# Redesigning a minibinder against a DUF924 domain-containing protein

The starting design is a 94-residue helical minibinder that lays its third helix across a mostly helical face of a DUF924 domain-containing protein from Gammaproteobacteria.

Target sequence: MKTLCHDGGAMNRAEPAWQLILDYWFGTEPDDAICARQQSPIWWSKSLEVDADIRDRFEPFLQVLINGGNRYWLQFAESRLSATIVLDQFSRNIYRDSSIAFNADRLALNWSLSGIEAGMDKQLRPIERVFFYLPLQHAESPDIQRRSVVLYRHLLAQVPAPHRETFAGFLAYAERHAAVIEQFGRFPHRNEVLGRVSTAEELEYLSQPDSGF

Starting binder sequence: SDDDTPAGFLARIKARLIQVKKDVFGDDGNVTEEKLQKLLKKLQKILKEVKREFRRFGGRGREQFEKMIAHIEARIAAAEAMIEMLREQKREEQ

A model of the two together, with the target as the first chain:
Amino acid sequence: MKTLCHDGGAMNRAEPAWQLILDYWFGTEPDDAICARQQSPIWWSKSLEVDADIRDRFEPFLQVLINGGNRYWLQFAESRLSATIVLDQFSRNIYRDSSIAFNADRLALNWSLSGIEAGMDKQLRPIERVFFYLPLQHAESPDIQRRSVVLYRHLLAQVPAPHRETFAGFLAYAERHAAVIEQFGRFPHRNEVLGRVSTAEELEYLSQPDSGF
Amino acid sequence: SDDDTPAGFLARIKARLIQVKKDVFGDDGNVTEEKLQKLLKKLQKILKEVKREFRRFGGRGREQFEKMIAHIEARIAAAEAMIEMLREQKREEQ
């Protein structure tokens, strides 16, 4: 007798697209601090090889989402997270150094905010919540930036002691974004690609290392 | 001469993989199950050719061939997942 949990087609069945995306982004490591260490080259290195890999594998998927597809993914925390990562993160890999990288930010933010309102972030691993909240960190809004910092502070307070250094780092990153929006009302590092004229104060900020995150 | 080395062959495969994307999606950028099936078929054909040539090179360029095979297999898995995603979307709209 076959059980409903047995997947007799596992050898030939395509993995669900949302799971394939999460497996790519998070790997299989169950410890959140080890996961973050292992995945950091994919997440933060700005590698042309990573950009090309994401573009080659997932660009058509981004196009489906920005054209309004896959709204049924909003019903579940993991599929919503997967869509949020594609809209917020993969768009930046695929369209690096272009204003197009930011075109999906409002959609990603809306899905993150509505997911938080529905309590879906609480169904995710702490390391997954980092990316569930990340669209807030990208918003050029003081109010949303303040919500972002609160969410990362609460997340840090909830993780076990061995993970606190890792999650303190994510909070610090959120605080850096919030500080820039508090000072300028926008991200000066986006000015060139968006065709925005920088102020003298923004030019001084841009002369510093790490001003583009 | 370059065609007779692992690096030369694999450079041609890279170029074909770029062209496959343009051939399938180049006119309007719409992603459909029909286009994804075309993509999948083309990727599977290229994968078979790469595996055949790896054997003909007698193990020369093993690391480069294994990397290319894994890359194409990952793209096949993504295409298969996207096809099922579109089918699920259609079912949910009913």
């Amino acid at each position: 007798m076959k059980t409903l949990c047995h997947d007799g087609g596992a050898m030939n069945r395509a993995e669900p697209a949302w799971q394939l995306i999460l497996d790519y982004w998070f790997g299989t490591e169950p410890d959140d601090a080890i996961c973050a260490r292992q995945q950091s080259p994919i997440w933060w290195s700005k590698s042309l090889e990573v950009d090309a890999d994401i573009r080659d594998r997932f660009e058509p998927f981004l196009q489906v989402l920005i054209n309004g597809g896959n709204r049924y993914w909003l019903q579940f925390a993991e599929s919503r997270l997967s869509a949020t990562i594609v809209l917020d993160q993969f768009s930046r890999n695929i369209y690096r150094d272009s204003s197009i990288a930011f075109n999906a930010d409002r959609l990603a933010l809306n899905w993150s905010l509505s997911g938080i309102e529905a309590g879906m972030d609480k169904q995710l691993r702490p390391i997954e919540r980092v990316f569930f909240y990340l669209p807030l960190q990208h918003a050029e809004s003081p109010d949303i930036q303040r919500r972002s910092v609160v969410l990362y502070r609460h997340l840090l307070a909830q993780v076990p002691a061995p993970h606190r250094e890792t999650f303190a780092g994510f909070l610090a990153y959120a605080e850096r974004h919030a500080a820039v929006i508090e000072q300028f009302g926008r991200f000066p590092h986006r000015n060139e690609v968006l065709g925005r004229v920088s102020t003298a104060e923004e030019l001084e900020y841009l002369s510093q290392p790490d001003s583009g995150f | 001469s370059d065609d007779d080395t692992p690096a030369g062959f694999l450079a041609r495969i890279k170029a074909r993989l770029i062209q496959v994307k343009k051939d399938v999606f180049g006119d309007d950028g719409n992603v459909t199950e029909e286009k994804l099936q075309k993509l999948l078929k083309k990727l599977q054909k290229i994968l078979k050719e790469v595996k055949r040539e790896f054997r003909r090179f007698g193990g020369r360029g093993r690391e480069q061939f294994e990397k290319m095979i894994a890359h194409i297999e990952a793209r096949i898995a993504a295409a298969e997942a996207m096809i099922e995603m579109l089918r699920e979307q259609k079912r949910e709209e009913q």

Along that helix, binder H71, A74, R75 and A78 meet target D56 and R57. Binder M82, M85 and L86 cover a nonpolar patch that includes target P60, F61 and V64, while binder E88, Q89 and E92 gather around target Y72. From the first helix, binder K21 forms a salt bridge with target E59, and the binder's loop residue V31 rests on target P60 and V64.

All structures and outcomes here come from computation, not measurement. Each variant makes changes to the binder and is compared with the template, the best design so far.

## M82L

Consider M82L: relative to the template, its predicted affinity for the target is raised. Binder position 82, in the third helix, lies against target P60 and F61 with either side chain, so the contacts alone do not explain the gain. Leucine is branched and less flexible than methionine, and may fit this patch at a smaller cost in lost motion. M82L enters the template.

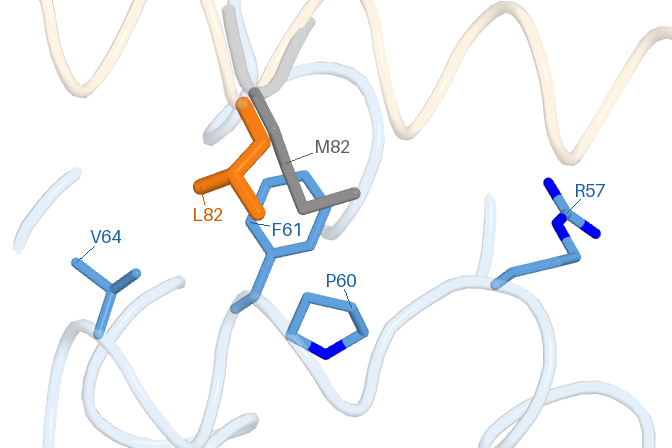
M82L near target P60, F61 and V64, with the old side chain gray, the new one orange and target residues blue. Only one of the repeated predictions is pictured each time, with dashes for its possible hydrogen bonds; only those that persist from model to model count as bonds in the text.

## V31F+A78L+Q89T

The V31F+A78L+Q89T variant seems, as modelled, to bind about as strongly as the template. Binder F31 covers target P60, Q63 and V64, just as valine does. L78 reaches beyond target R57 to F58 and F61, and T89 hydrogen-bonds to target N70, whose backbone the glutamine engages. Meanwhile, binder K21 trades target E59 for D56, and binder F25 leaves target P60. Gains and losses may cancel, and the template stays.

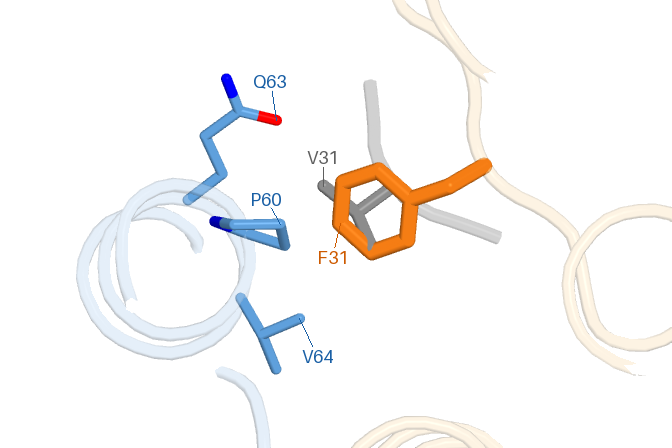
V31F beside target P60, Q63 and V64.

## A78S

The interaction made by the A78S variant is predicted to keep the template's strength. Serine retains alanine's contact with target R57 and adds a hydrogen bond to its backbone. A hydroxyl must give up water to make such a bond, which may explain the lack of net benefit. The change is not kept here.

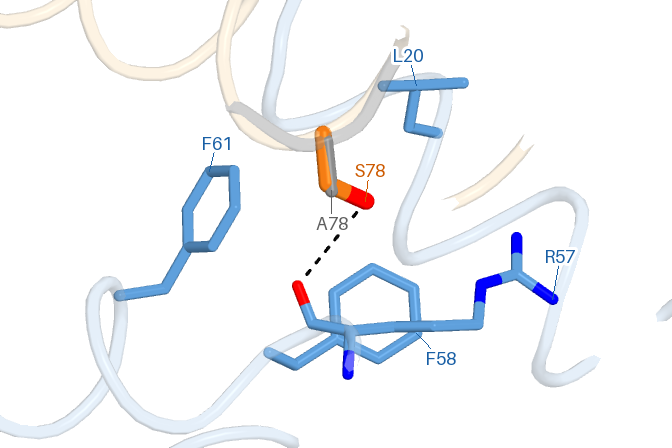
A78S among target L20, R57, F58 and F61.

## G29N+E80W+A81H

For G29N+E80W+A81H, we'd expect binding to be much weaker than the template's. In the binder's loop, N29 settles against target Q63, which glycine only grazes. In the third helix, W80 finds no lasting partner, while H81 keeps alanine's contact with target A17 and adds L20 and a hydrogen bond to the E15 backbone. Binder F25 loses target P60. The larger residue at 81 may displace the helix, but no change is isolated, and all are dropped.

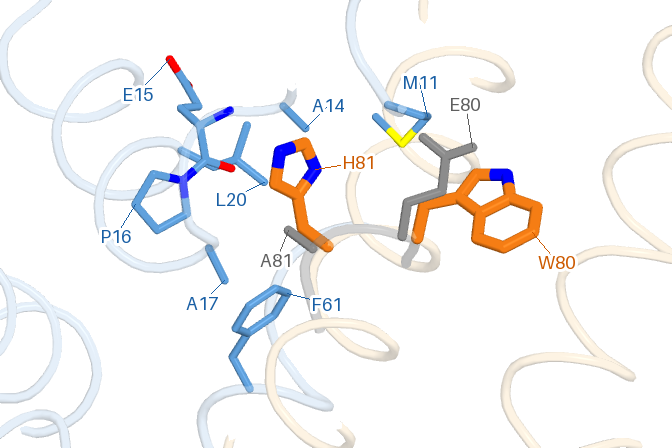
A81H and E80W near target A14, E15, A17 and L20.

## K21L+L82F+M85R

The K21L+L82F+M85R variant's predicted engagement with the target fades sharply. No reliable bound arrangement emerges, so only the old contacts offer clues. Leucine cannot reproduce the salt bridge from binder K21 to target E59, and phenylalanine adds bulk against target P60 and F61. Arginine puts a charge where binder M85 meets largely nonpolar neighbors, including target A17, F61, V64 and W73. Any of these could contribute, and none is kept.

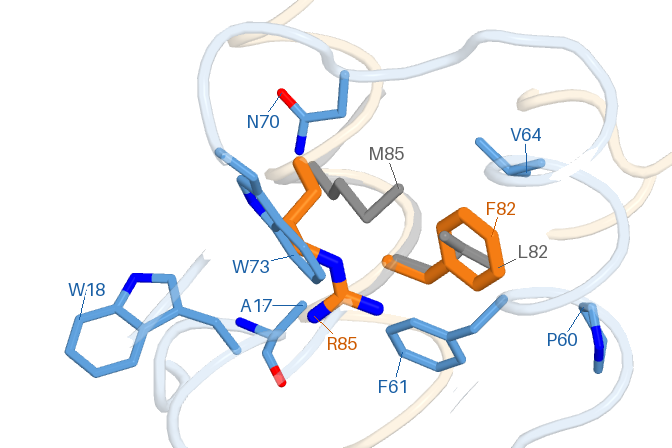
M85R and L82F, laid onto the earlier design's pose, near target P60, F61, V64 and W73.

## K21R+A78S+M85A

Variant K21R+A78S+M85A has higher predicted affinity than the template. Binder R21 preserves the salt bridge to target E59, and S78 hydrogen-bonds to the target R57 backbone while also touching F61. A85 gives up methionine's broad packing but makes a backbone hydrogen bond with target Y72, which binder Q89 now leans on too.

A smaller residue at 85 may let the helix sit more comfortably. Since A78S alone is neutral, the gain probably needs at least one of its companions. All three changes enter the template.

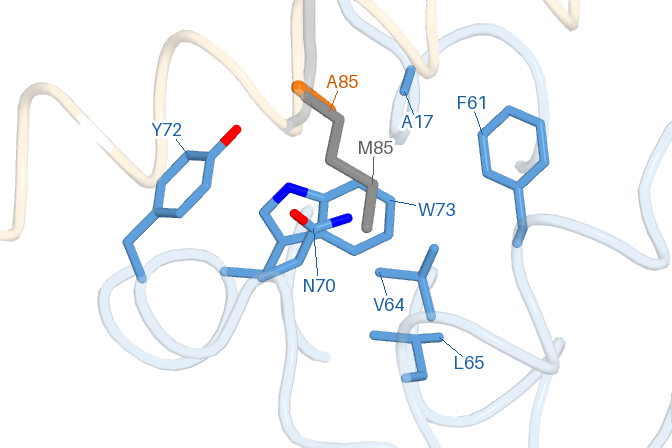
M85A near target F61, V64, Y72 and W73.

## L82M+L86Y+E88L

Now consider L82M+L86Y+E88L, whose computed affinity is greatly lowered, with no dependable binding pose. In the template, binder L82 covers target P60, F61 and V64, L86 also touches V64, and E88 lies against target Y72. Restoring methionine undoes an earlier gain, and tyrosine may be too large beside V64, but the individual effects cannot be separated. The template stays.

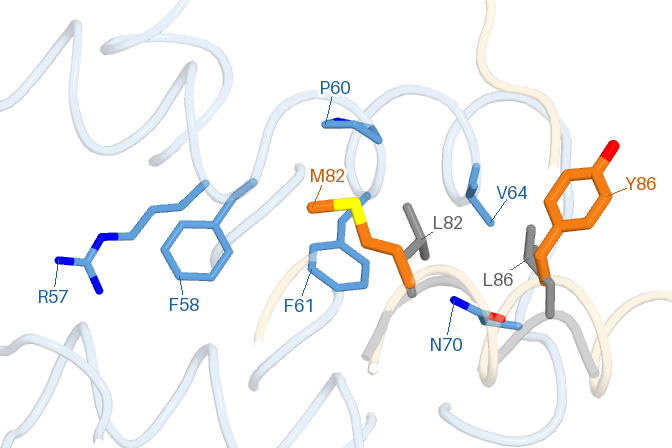
L82M and L86Y near target P60, F61, V64 and N70.

## S78A+L82I+Q89F

It seems from the prediction that S78A+L82I+Q89F binds far less strongly than the template. Binder A78 lacks the hydroxyl that bonds to target R57, and I82 retains target P60 and F61 but misses V64. F89 lies on target G68 and G69, giving up Y72 and the hydrogen bond to the N70 backbone. The backbone bond between binder A85 and target Y72 also disappears. The loss plausibly reflects loosening along the helix, and the changes are discarded.

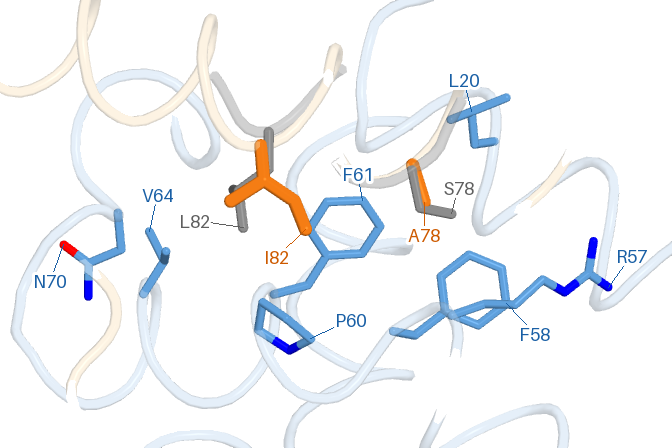
L82I and S78A near target R57, P60, F61 and V64.

## V31A+R75A+E88Q

The V31A+R75A+E88Q interaction is computed to be about as strong as the template's. Binder A31 keeps target P60 but no longer reaches Q63 or V64, A75 loses the salt bridge to target D56, and Q88 stays on target Y72. Neighbors appear to compensate: binder R21 pairs with target D56, and binder L36 moves onto target P60. The template is unchanged.

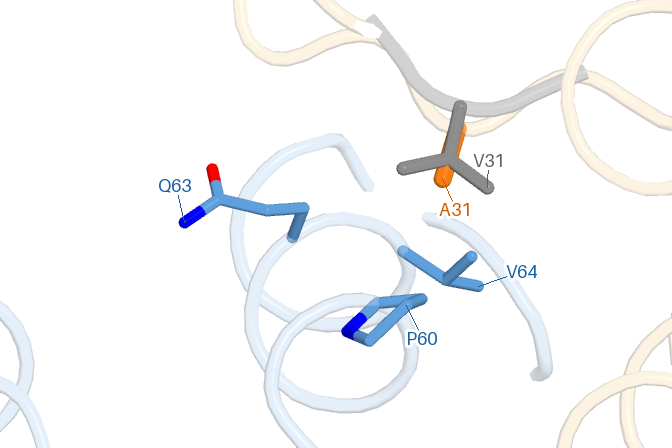
V31A beside target P60, Q63 and V64.

## Q89E

For Q89E, we'd expect binding on par with the template's. Near the end of the third helix, glutamate lies against target G69 and Y72 and hydrogen-bonds to the N70 backbone, as glutamine does. Their similar shape and polarity seem to matter more here than charge. Q89 stays.

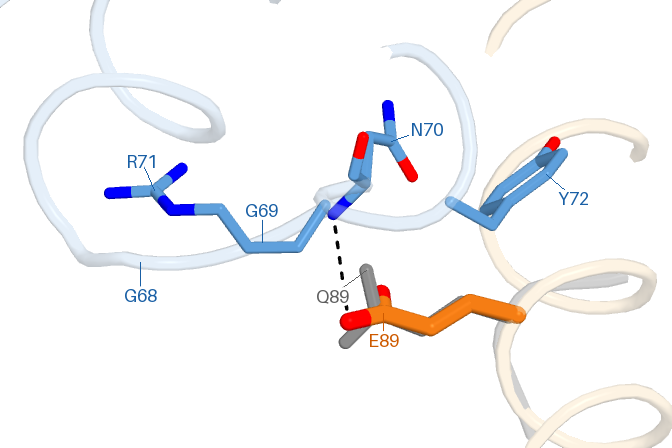
Q89E beside target G69, N70 and Y72.

## A77E

The A77E variant's modelled engagement with the target likely remains steady. In the third helix, alanine hardly reaches target L20, whereas glutamate rests against it, presumably through the nonpolar part of its side chain. That extra contact brings no clear benefit alone, and the template stays.

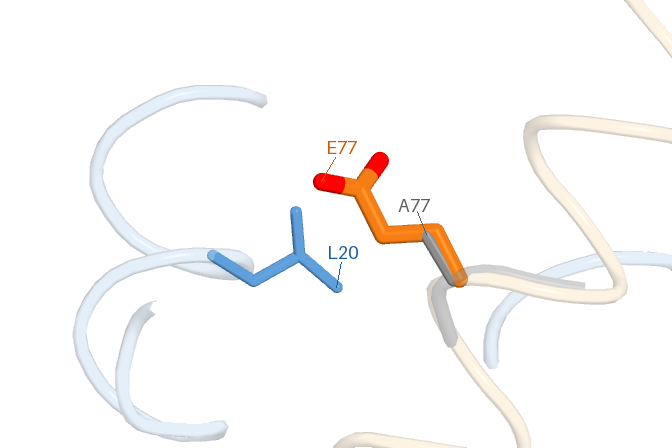
A77E beside target L20.

## G29N+R75M+A77E

Variant G29N+R75M+A77E comes out higher in predicted affinity than the template. Binder N29 turns fleeting loop contacts into packing on target Q63 and a backbone hydrogen bond with target N67. M75 stays against target D56 without arginine's salt bridge, and E77 again meets target L20. Binder H71 also gains packing and a hydrogen bond with target D53.

Better anchoring of both loop and helix may be responsible, though no single change can be credited. G29N also appears in an earlier variant that fares poorly, a reminder that a change need not share the fate of its group. All three are carried forward.

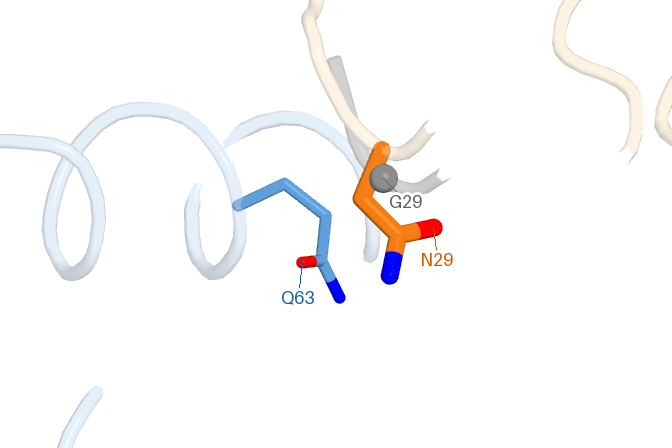
G29N beside target Q63.

## F25L

Consider F25L, which leaves predicted affinity neither raised nor lowered. From the first helix, leucine covers target P60 as phenylalanine does, suggesting that an aromatic ring is unnecessary. Binder E77 also comes close to the similarly charged target E15, with no evident net penalty. F25 stays.

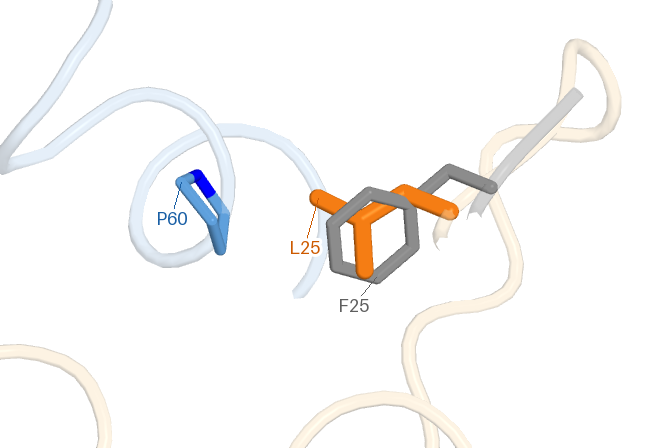
F25L beside target P60.

## L82Q

The L82Q variant appears, in the model, to bind much less strongly than the template. Glutamine still touches target P60 and F61 and even hydrogen-bonds to the F61 backbone. However, it loses target V64, and binder S78 loses its contact with target F61. This single change suggests that a hydrogen bond cannot repay the cost of burying an amide in place of well-fitted leucine. L82 stays.

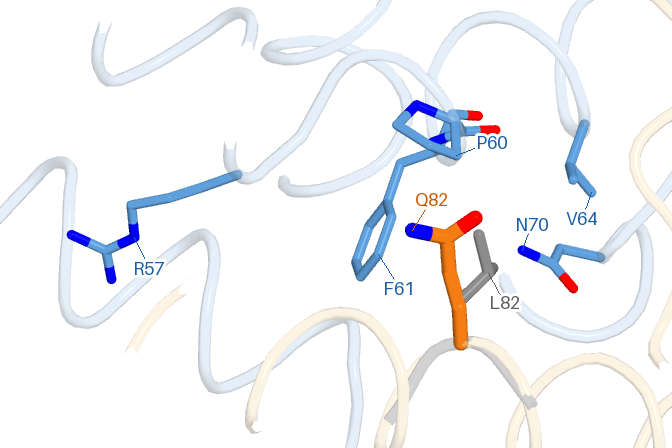
L82Q among target P60, F61 and V64.

## N29P+N30F+E84M

The N29P+N30F+E84M interaction is predicted to lose strength against the template. Binder P29 keeps the backbone hydrogen bond with target N67 but loses Q63, while F30 settles onto target N67, which asparagine only brushes. Position 84, in the third helix, has no consistent partner before or after. The lost Q63 contact or a stiffer loop could account for the decline, and the changes are dropped.

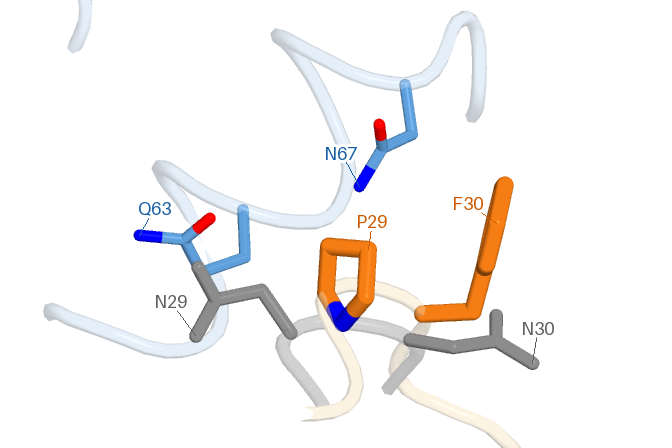
N29P and N30F near target Q63 and N67.

## The resulting design

The best design overall carries K21R+G29N+R75M+A77E+A78S+M82L+M85A. Its interface is modelled with confidence, and its predicted binding is far stronger than the starting design's.

Final binder sequence: SDDDTPAGFLARIKARLIQVRKDVFGDDNNVTEEKLQKLLKKLQKILKEVKREFRRFGGRGREQFEKMIAHIEAMIESAEALIEALREQKREEQ

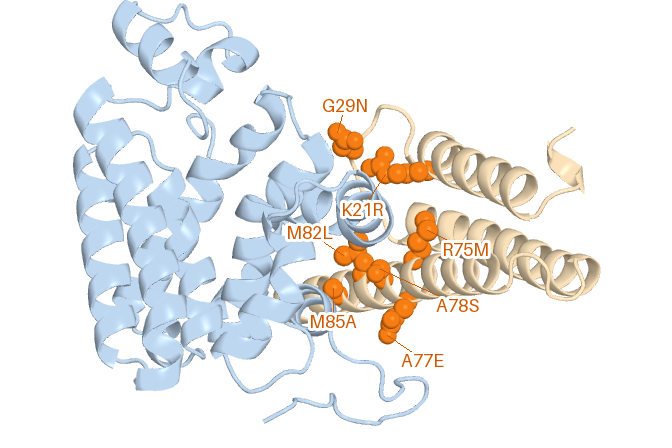
The final complex, with the target pale blue, the binder pale orange and side chains that differ from the start as orange spheres.

## What this target wants from a binder

The predictions favor a helix with a well-fitted nonpolar center. The clearest preference is leucine at binder position 82, over target P60, F61 and V64: it outperforms both methionine and glutamine in direct comparisons. Around it, the best design has L86 on target V64 and small residues at 78, 81 and 85, with S78 bonding to the target R57 backbone and the A85 backbone bonding to target Y72.

Polar contacts flank this center. The favored arrangement has a positive residue at binder 21 facing target E59, binder H71 at target D53 and D56, binder K67 at target E49, and binder N29 at target Q63 and N67. Binder 89 accepts glutamine or glutamate near target N70 and Y72. Binder 25 and 31 tolerate nonpolar residues of different sizes, and 75 need not be charged.

The predictions argue against a polar amide at binder 82. Bulky replacements at 81, 82, 86 or 89 and arginine at 85 also warrant caution, although they are tested only in combinations. Above all, added contacts and hydrogen bonds do not guarantee stronger predicted binding, so preserve the central fit first.